# Reading a minibinder's interface with RsmD, one swap at a time

The starting design is a 63-residue helical minibinder that lies against a mostly helical surface of its target, the bacterial 16S rRNA (guanine(966)-N(2))-methyltransferase RsmD.

Target sequence: MRVIAGHAHGRKLKAPRGLKTRPASARARQSIFSRLETALDFEVLRVLDLFAGSGSLGIEALSRGAAHATFVDSSRPATRTIRENLGELGLGERARVLTADVLRALSALALENQRFGLVFVDPPYARDISATVLYALAEGGLVEPGGWVVVRQSRRAPAPPEGPVALPQFKVAVIGDHRIAFYRRPNNGAEEN

Starting design: SEEKKKKFRMAVIANFAYIRKLKRAKSRAEKRRLKRAFLEFLRKRLSPEEVAEFLNLVGFDED

Predicted starting complex, target first:
């Protein structure tokens, strides 16, 4: 797997040893980031990569100029791999890596008053936890005004979660075997038409 | 089970609502009251084993 664009363009990313992962395809990542770059100012963007795996989504954001990325995965092999990838790419100073269950990490981040303009939610297929994570993000105040949440699921999954009222879904895309659902927190004092 | 999933989802929502209230609390007494109310909410809906499991899952701090 390679970084598609930005400062680390073309650089290889290691995959976690001993873990079976299903990272987003290069085509899916390209499609996701094309939308994100149109809508978000990466130079001020704080990213949260939940169920991060190899860190490919958060690392792609950093390579494209995101200000900071926080990576969360409960697997020590995964977070070790993320730290190795960040170190080899020279991105460690703009990154934070947490080895924790996502809900524990979200609780801690909420207590720290952390806010993110972009959140990736990419749980293992069998866990059906995306709706719960969306509610936690909204209730924890973790998505800044105008911020996006991107949820990846199998194309064969039933339906993407509707999302909380404070974080409505606004787009669903199918790319190969991936279904990508997009959620956005409205801007403060701004009306969407 | 589906029932346990529903219970835990509601417990997650309550946990983050509790965190939000805790951040606005102005006294140790108010923080203790909020903590007790949250724990009572869980105990009314979850078994003792489920409460322990849930508090570990979200990293609940007894202090």
């Amino acid at each position: 797997m390679r970084v598609i664009a930005g400062h680390a363009h073309g650089r290889k990313l290691k995959a976690p040893r001993g873990l079976k992962t299903r990272p987003a395809s290069a085509r899916a990542r390209q499609s996701i980031f094309s939308r994100l770059e149109t809508a978000l100012d990466f130079e001020v963007l704080r990213v949260l990569d939940l169920f991060a795996g190899s860190g490919s989504l958060g690392i792609e954001a950093l390579s494209r100029g995101a200000a900071h990325a926080t990576f969360v995965d409960s697997s020590r092999p995964a977070t070790r791999t993320i730290r190795e990838n960040l170190g080899e790419l020279g991105l460690g100073e703009r990154a934070r890596v947490l080895t924790a269950d996502v809900l524990r990490a979200l609780s801690a981040l909420a207590l720290e008053n952390q806010r993110f303009g972009l959140v990736f939610v990419d749980p293992p297929y069998a866990r059906d936890i995306s709706a719960t994570v969306l509610y936690a993000l909204a209730e924890g105040g973790l998505v800044e005004p105008g911020g996006w949440v991107v949820v990846r699921q199998s194309r064969r999954a039933p339906a993407p979660p509707e999302g909380p009222v404070a974080l409505p879904q606004f787009k669903v895309a199918v790319i190969g075997d991936h279904r990508i659902a997009f959620y956005r927190r409205p801007n403060n004092g701004a009306e969407e038409n | 089970s589906e029932e346990k999933k529903k219970k835990f989802r509601m417990a997650v929502i309550a946990n983050f609502a509790y965190i939000r209230k805790l951040k606005r609390a102005k006294s140790r007494a108010e923080k203790r009251r909020l903590k007790r109310a949250f724990l009572e909410f869980l105990r009314k809906r979850l078994s003792p084993e489920e409460v322990a499991e849930f508090l570990n899952l979200v990293g609940f701090d007894e202090d």

Binder helix 1 supplies most of the interface. Its F16 sits among target L106, S107, A110, A136, E139 and G140, flanked by the binder's nonpolar V12, I13 and I19. Further along, R20 and K23 make polar contacts. On binder helix 3, N56, L57 and V58 meet target L103, R104 and S107. Throughout, residues numbered above 100 are the target's, and the rest are the binder's.

However plausible they look, all structures and binding effects here are computed, not measured. Each design makes one swap in the parent, the best design so far.

## 1. I13L

The swap I13L, in helix 1, scores below the parent. Leucine rests against target Y135 and E139 just as isoleucine does, so the contacts do not explain the drop. The two differ only in where they branch, which suggests that shape matters here. I13 stays.

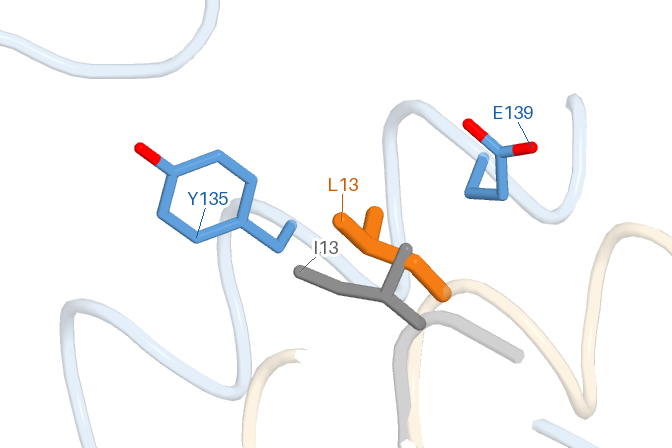
I13L beside target Y135 and E139, with the old side chain gray, the new one orange and target residues blue. In every panel, a dashed line is a polar contact in that particular model; the text follows the consensus of the predictions, so the two can differ.

## 2. I19M

With I19M, the design ranks far lower. The parent's isoleucine, on helix 1, covers target S107, A110 and L111, whereas the methionine variant cannot be placed reliably. Methionine is also nonpolar, but longer and more flexible, so this patch may need a compact, branched side chain.

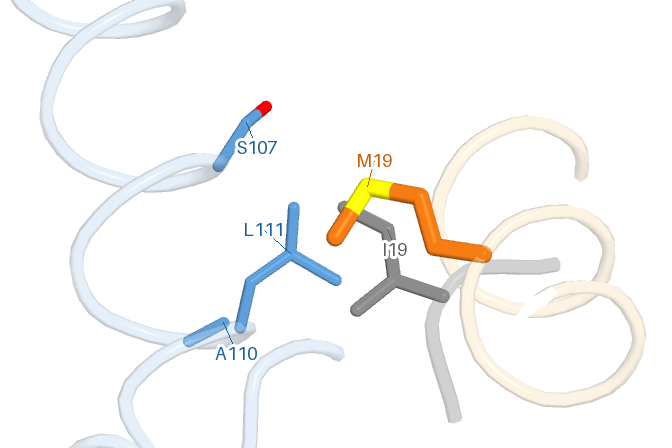
I19M with target S107, A110 and L111.

## 3. F16G

F16G makes the modelled interaction much weaker. Phenylalanine spans the target from L106 and A110 across to A136 and G140, and glycine has no side chain to fill that space. No trustworthy pose emerges. Lost packing is the likely cause, and glycine may also loosen helix 1.

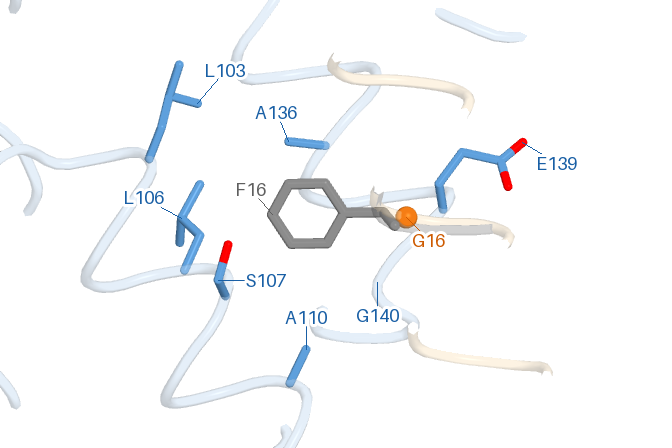
F16G laid onto the parent's pose, among target residues including L106, A110, A136 and G140.

## 4. N56S

N56S, in helix 3, scores about level with the parent and is not kept. Asparagine's position has a backbone hydrogen bond to target R104, while the shorter serine only grazes that residue. The bond appears to contribute little.

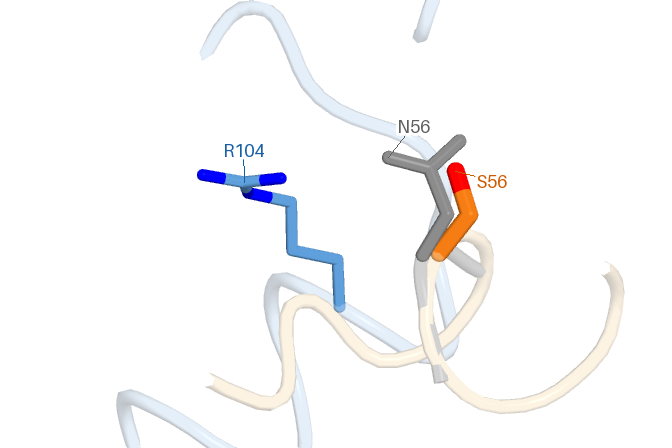
N56S next to target R104.

## 5. N56Q

Lengthening the same side chain with N56Q leaves the rank essentially unchanged. The bond to target R104 again fades to a glancing contact, while binder K23 gains packing against target L111. Position 56 seems tolerant of polar side chains of different lengths, and the parent keeps asparagine.

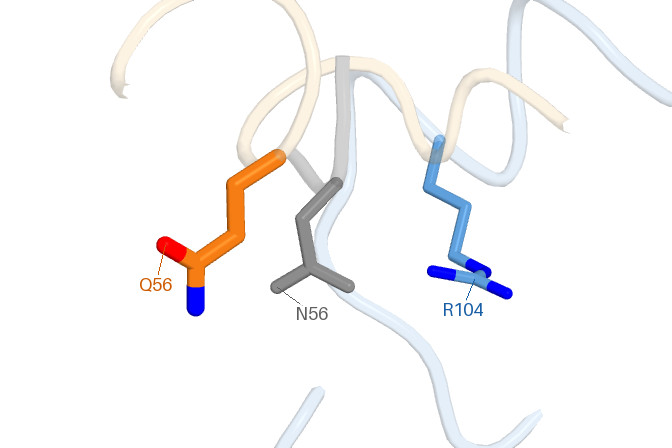
N56Q next to target R104.

## 6. F16Y

F16Y is inferior by the score. The added hydroxyl comes with a hydrogen bond to the backbone of target S107, but the ring no longer packs against L106. Neighbouring contacts rearrange too: binder V12 trades T132 for Y135, K23 gains L111, I13 loses Y135 and I19 loses A110. The new bond apparently does not repay the disturbed fit.

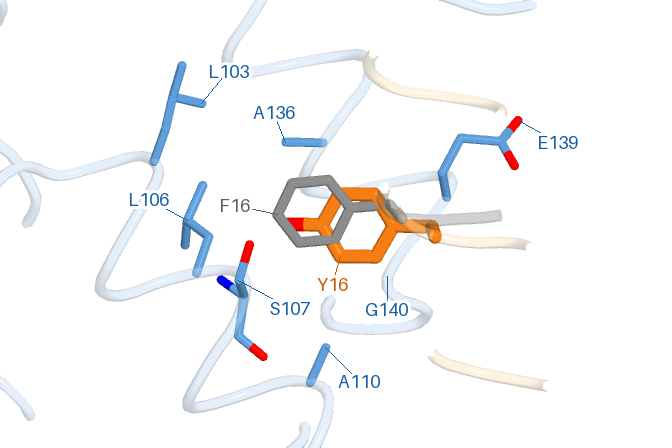
F16Y among target residues including L106, S107, A110 and E139.

## 7. I19R

The I19R design scores far below the parent. Isoleucine's packing on target S107, A110 and L111 gives way to a positive charge near the target's positive R104. The binder shifts, making some new contacts but losing others at V12, I13 and F16. Repulsion and lost packing probably both contribute.

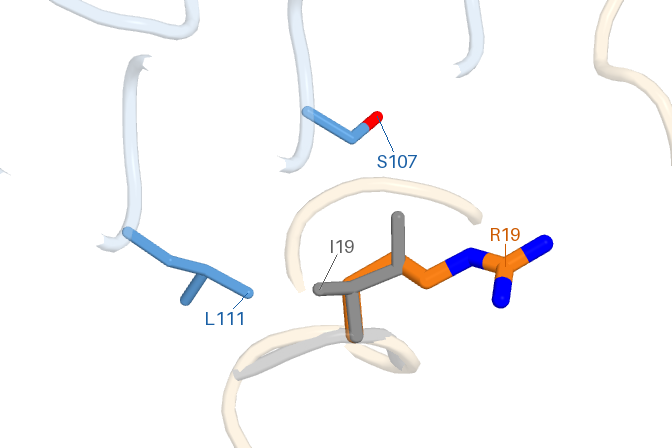
I19R with target S107 and L111, the old binder laid onto the new pose.

## 8. I13T

I13T ranks lower than the parent. Threonine still touches target E139 but gives up Y135. It branches like isoleucine, yet is shorter and more polar, so it presumably offers the aromatic ring too little nonpolar surface.

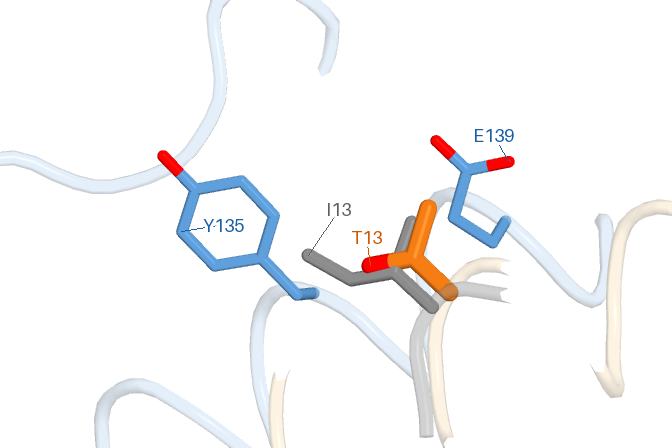
I13T beside target Y135 and E139.

## 9. R20L

The modelled interaction gets weaker with R20L. This helix 1 arginine forms a salt bridge with target E139, which leucine scarcely reaches. A shorter, uncharged side chain cannot pair with the carboxylate, and that likely accounts for the loss.

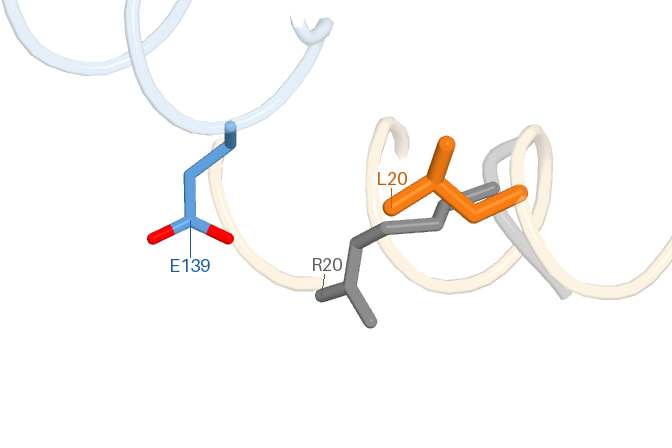
R20L opposite target E139.

## 10. L22W

L22W, in helix 1, scores below the parent. Leucine only brushes target L111, and the much larger tryptophan packs against it. The contacts leave this result unexplained: touching more of the target does not guarantee a better design.

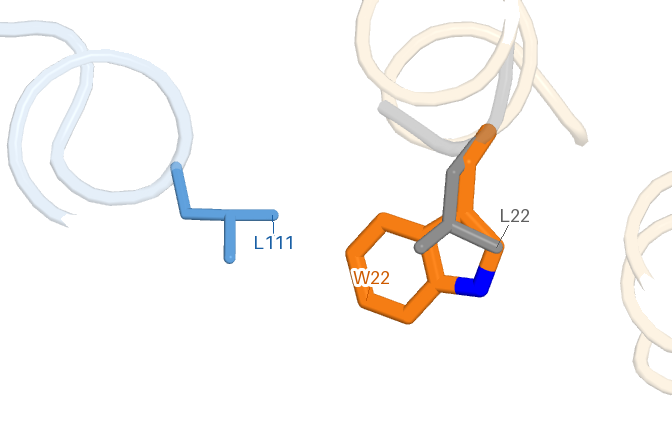
L22W near target L111.

## 11. K23R

K23R ranks higher and becomes the new parent. Lysine hydrogen-bonds to target N113 and to the backbone of A110. Arginine keeps the A110 bond and lies against L111 and N113. Its longer reach and flat guanidinium group may suit this spot, where a target helix runs into a loop, while preserving the charge.

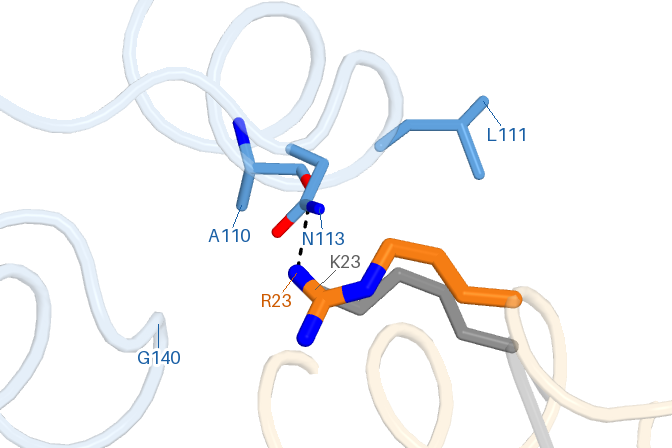
K23R with target A110, L111, N113 and G140.

## 12. L57E

L57E, in helix 3, is superior by the score and is carried forward with K23R. In the parent, L57 shares a main-chain hydrogen bond with target R104. Glutamate instead sits near target D101, where two negative charges would ordinarily repel. These contacts do not account for the gain.

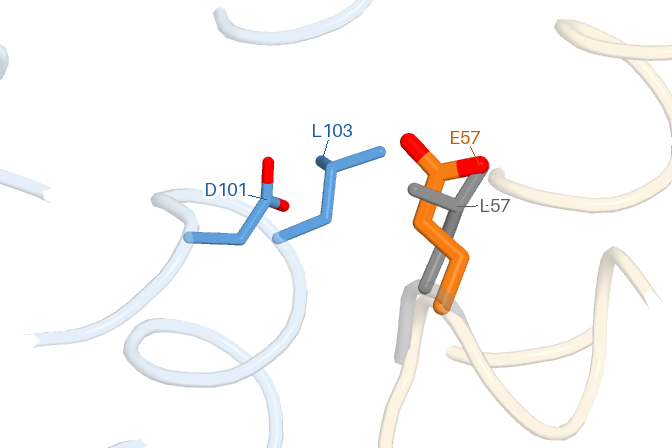
L57E near target D101 and L103.

## 13. V58Y

Next door, V58Y ranks far lower. The backbone hydrogen bond from position 58 to target S107 disappears, and tyrosine leans on L103. Binder F8 loses the packing on L103 and T132 that it has in this parent, R9 moves from Y135 to T132, and E57 gains a backbone bond to R104. The bulky ring may unsettle how both helices sit, and valine stays.

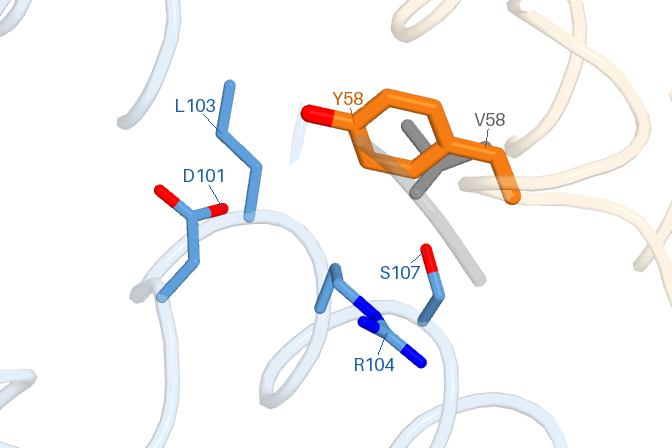
V58Y with target D101, L103, R104 and S107.

## 14. I13F

I13F weakens the modelled interaction. An aromatic ring could in principle stack on target Y135, but phenylalanine keeps only the E139 contact, and binder R9 also parts from Y135. The ring seems a poor match for the space that isoleucine fills.

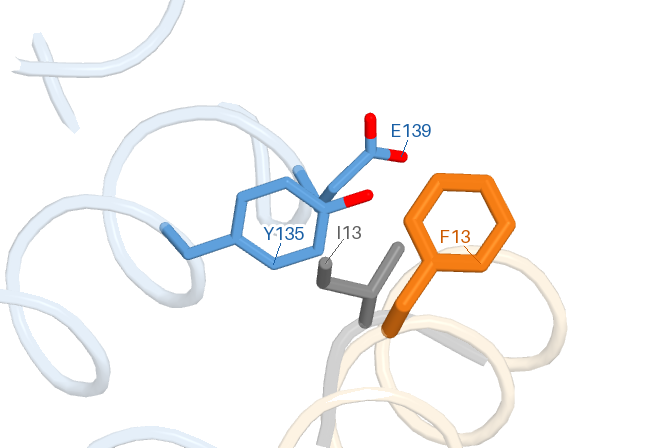
I13F beside target Y135 and E139.

## 15. I13N

By the score, I13N is inferior to the parent. Asparagine makes only faint contact with target Y135 and E139, both of which isoleucine packs against. Its polar amide is probably a poor substitute for that hydrocarbon surface.

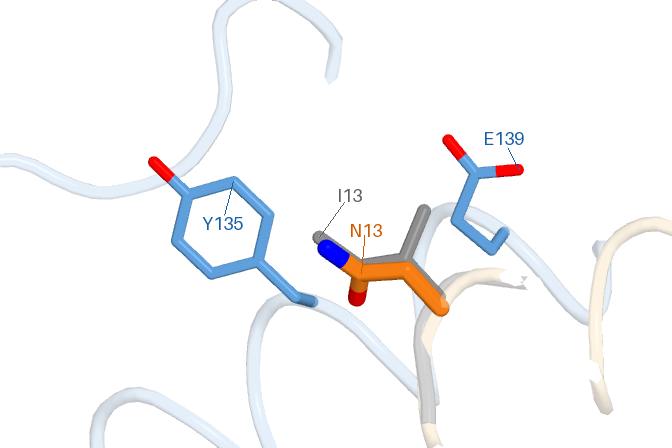
I13N beside target Y135 and E139.

## 16. F8H

F8H, in helix 1, scores above the parent and joins K23R and L57E. Phenylalanine lies against target L103 and T132, while histidine hardly meets either. A smaller, more polar ring may be easier to accommodate at this edge, but the reduced contact does not itself explain the improvement.

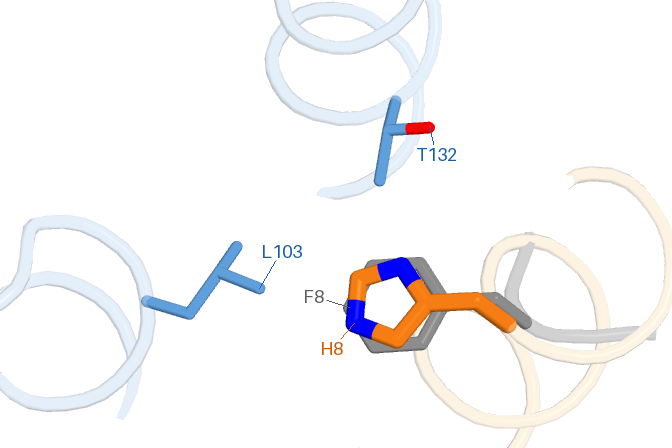
F8H near target L103 and T132.

## 17. R20Y

With R20Y, the modelled interaction gets much weaker. The parent's arginine holds target E139 through both a salt bridge and a hydrogen bond to its backbone. The tyrosine variant has no dependable placement. Like leucine, tyrosine lacks a positive charge, which supports the inference that pairing with E139 matters.

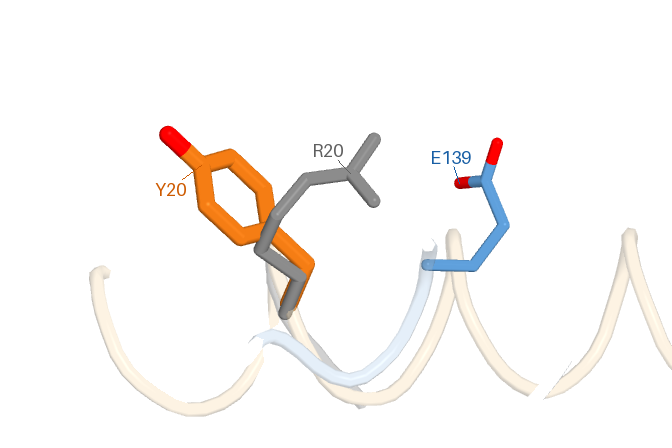
R20Y laid onto the parent's pose, opposite target E139.

## 18. I13W

I13W ranks lower, so the parent stands. Tryptophan keeps target E139 but loses Y135, and binder V58 loses its backbone bond to S107. Since smaller, larger and equally sized replacements all fall short, isoleucine's particular nonpolar shape is probably what fits.

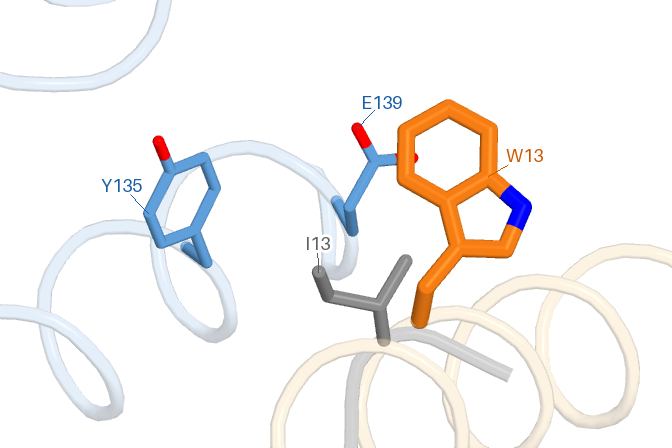
I13W beside target Y135 and E139.

## The final design and what RsmD wants

The best design carries F8H, K23R and L57E. It ranks far above the start, and its interface is predicted with confidence.

Final sequence: SEEKKKKHRMAVIANFAYIRKLRRAKSRAEKRRLKRAFLEFLRKRLSPEEVAEFLNEVGFDED

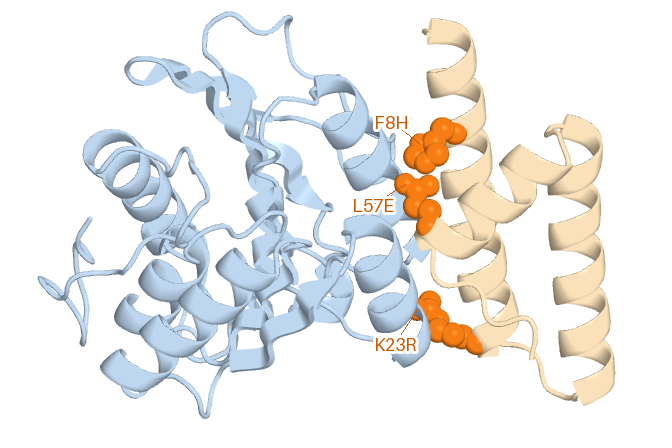
The whole final complex, with the target pale blue, the binder pale orange and the side chains changed by F8H, K23R and L57E as orange spheres.

The predictions favor a closely fitted nonpolar face on binder helix 1. Phenylalanine at 16 lies at its centre, with isoleucine at 13 against target Y135 and E139, and isoleucine at 19 against S107, A110 and L111. Every replacement tried at these positions scores lower, even the conservative ones.

Beside that face, they favor long, positive side chains: arginine at 20 to pair with target E139, and arginine at 23, which in the final model hydrogen-bonds to N113 and the backbones of A110 and G140. Binder K5 pairs with target D128, and R9 and V12 meet T132, though these three positions are untested.

On helix 3, valine is preferred to tyrosine at 58, keeping the backbone bond to target S107, while 56 accepts asparagine, serine or glutamine. Histidine at 8 and glutamate at 57 outscore their nonpolar predecessors, for reasons the contacts leave open. The predictions argue against emptying position 16, lengthening or charging 19, removing the charge at 20, and adding bulky rings at 13, 22 or 58.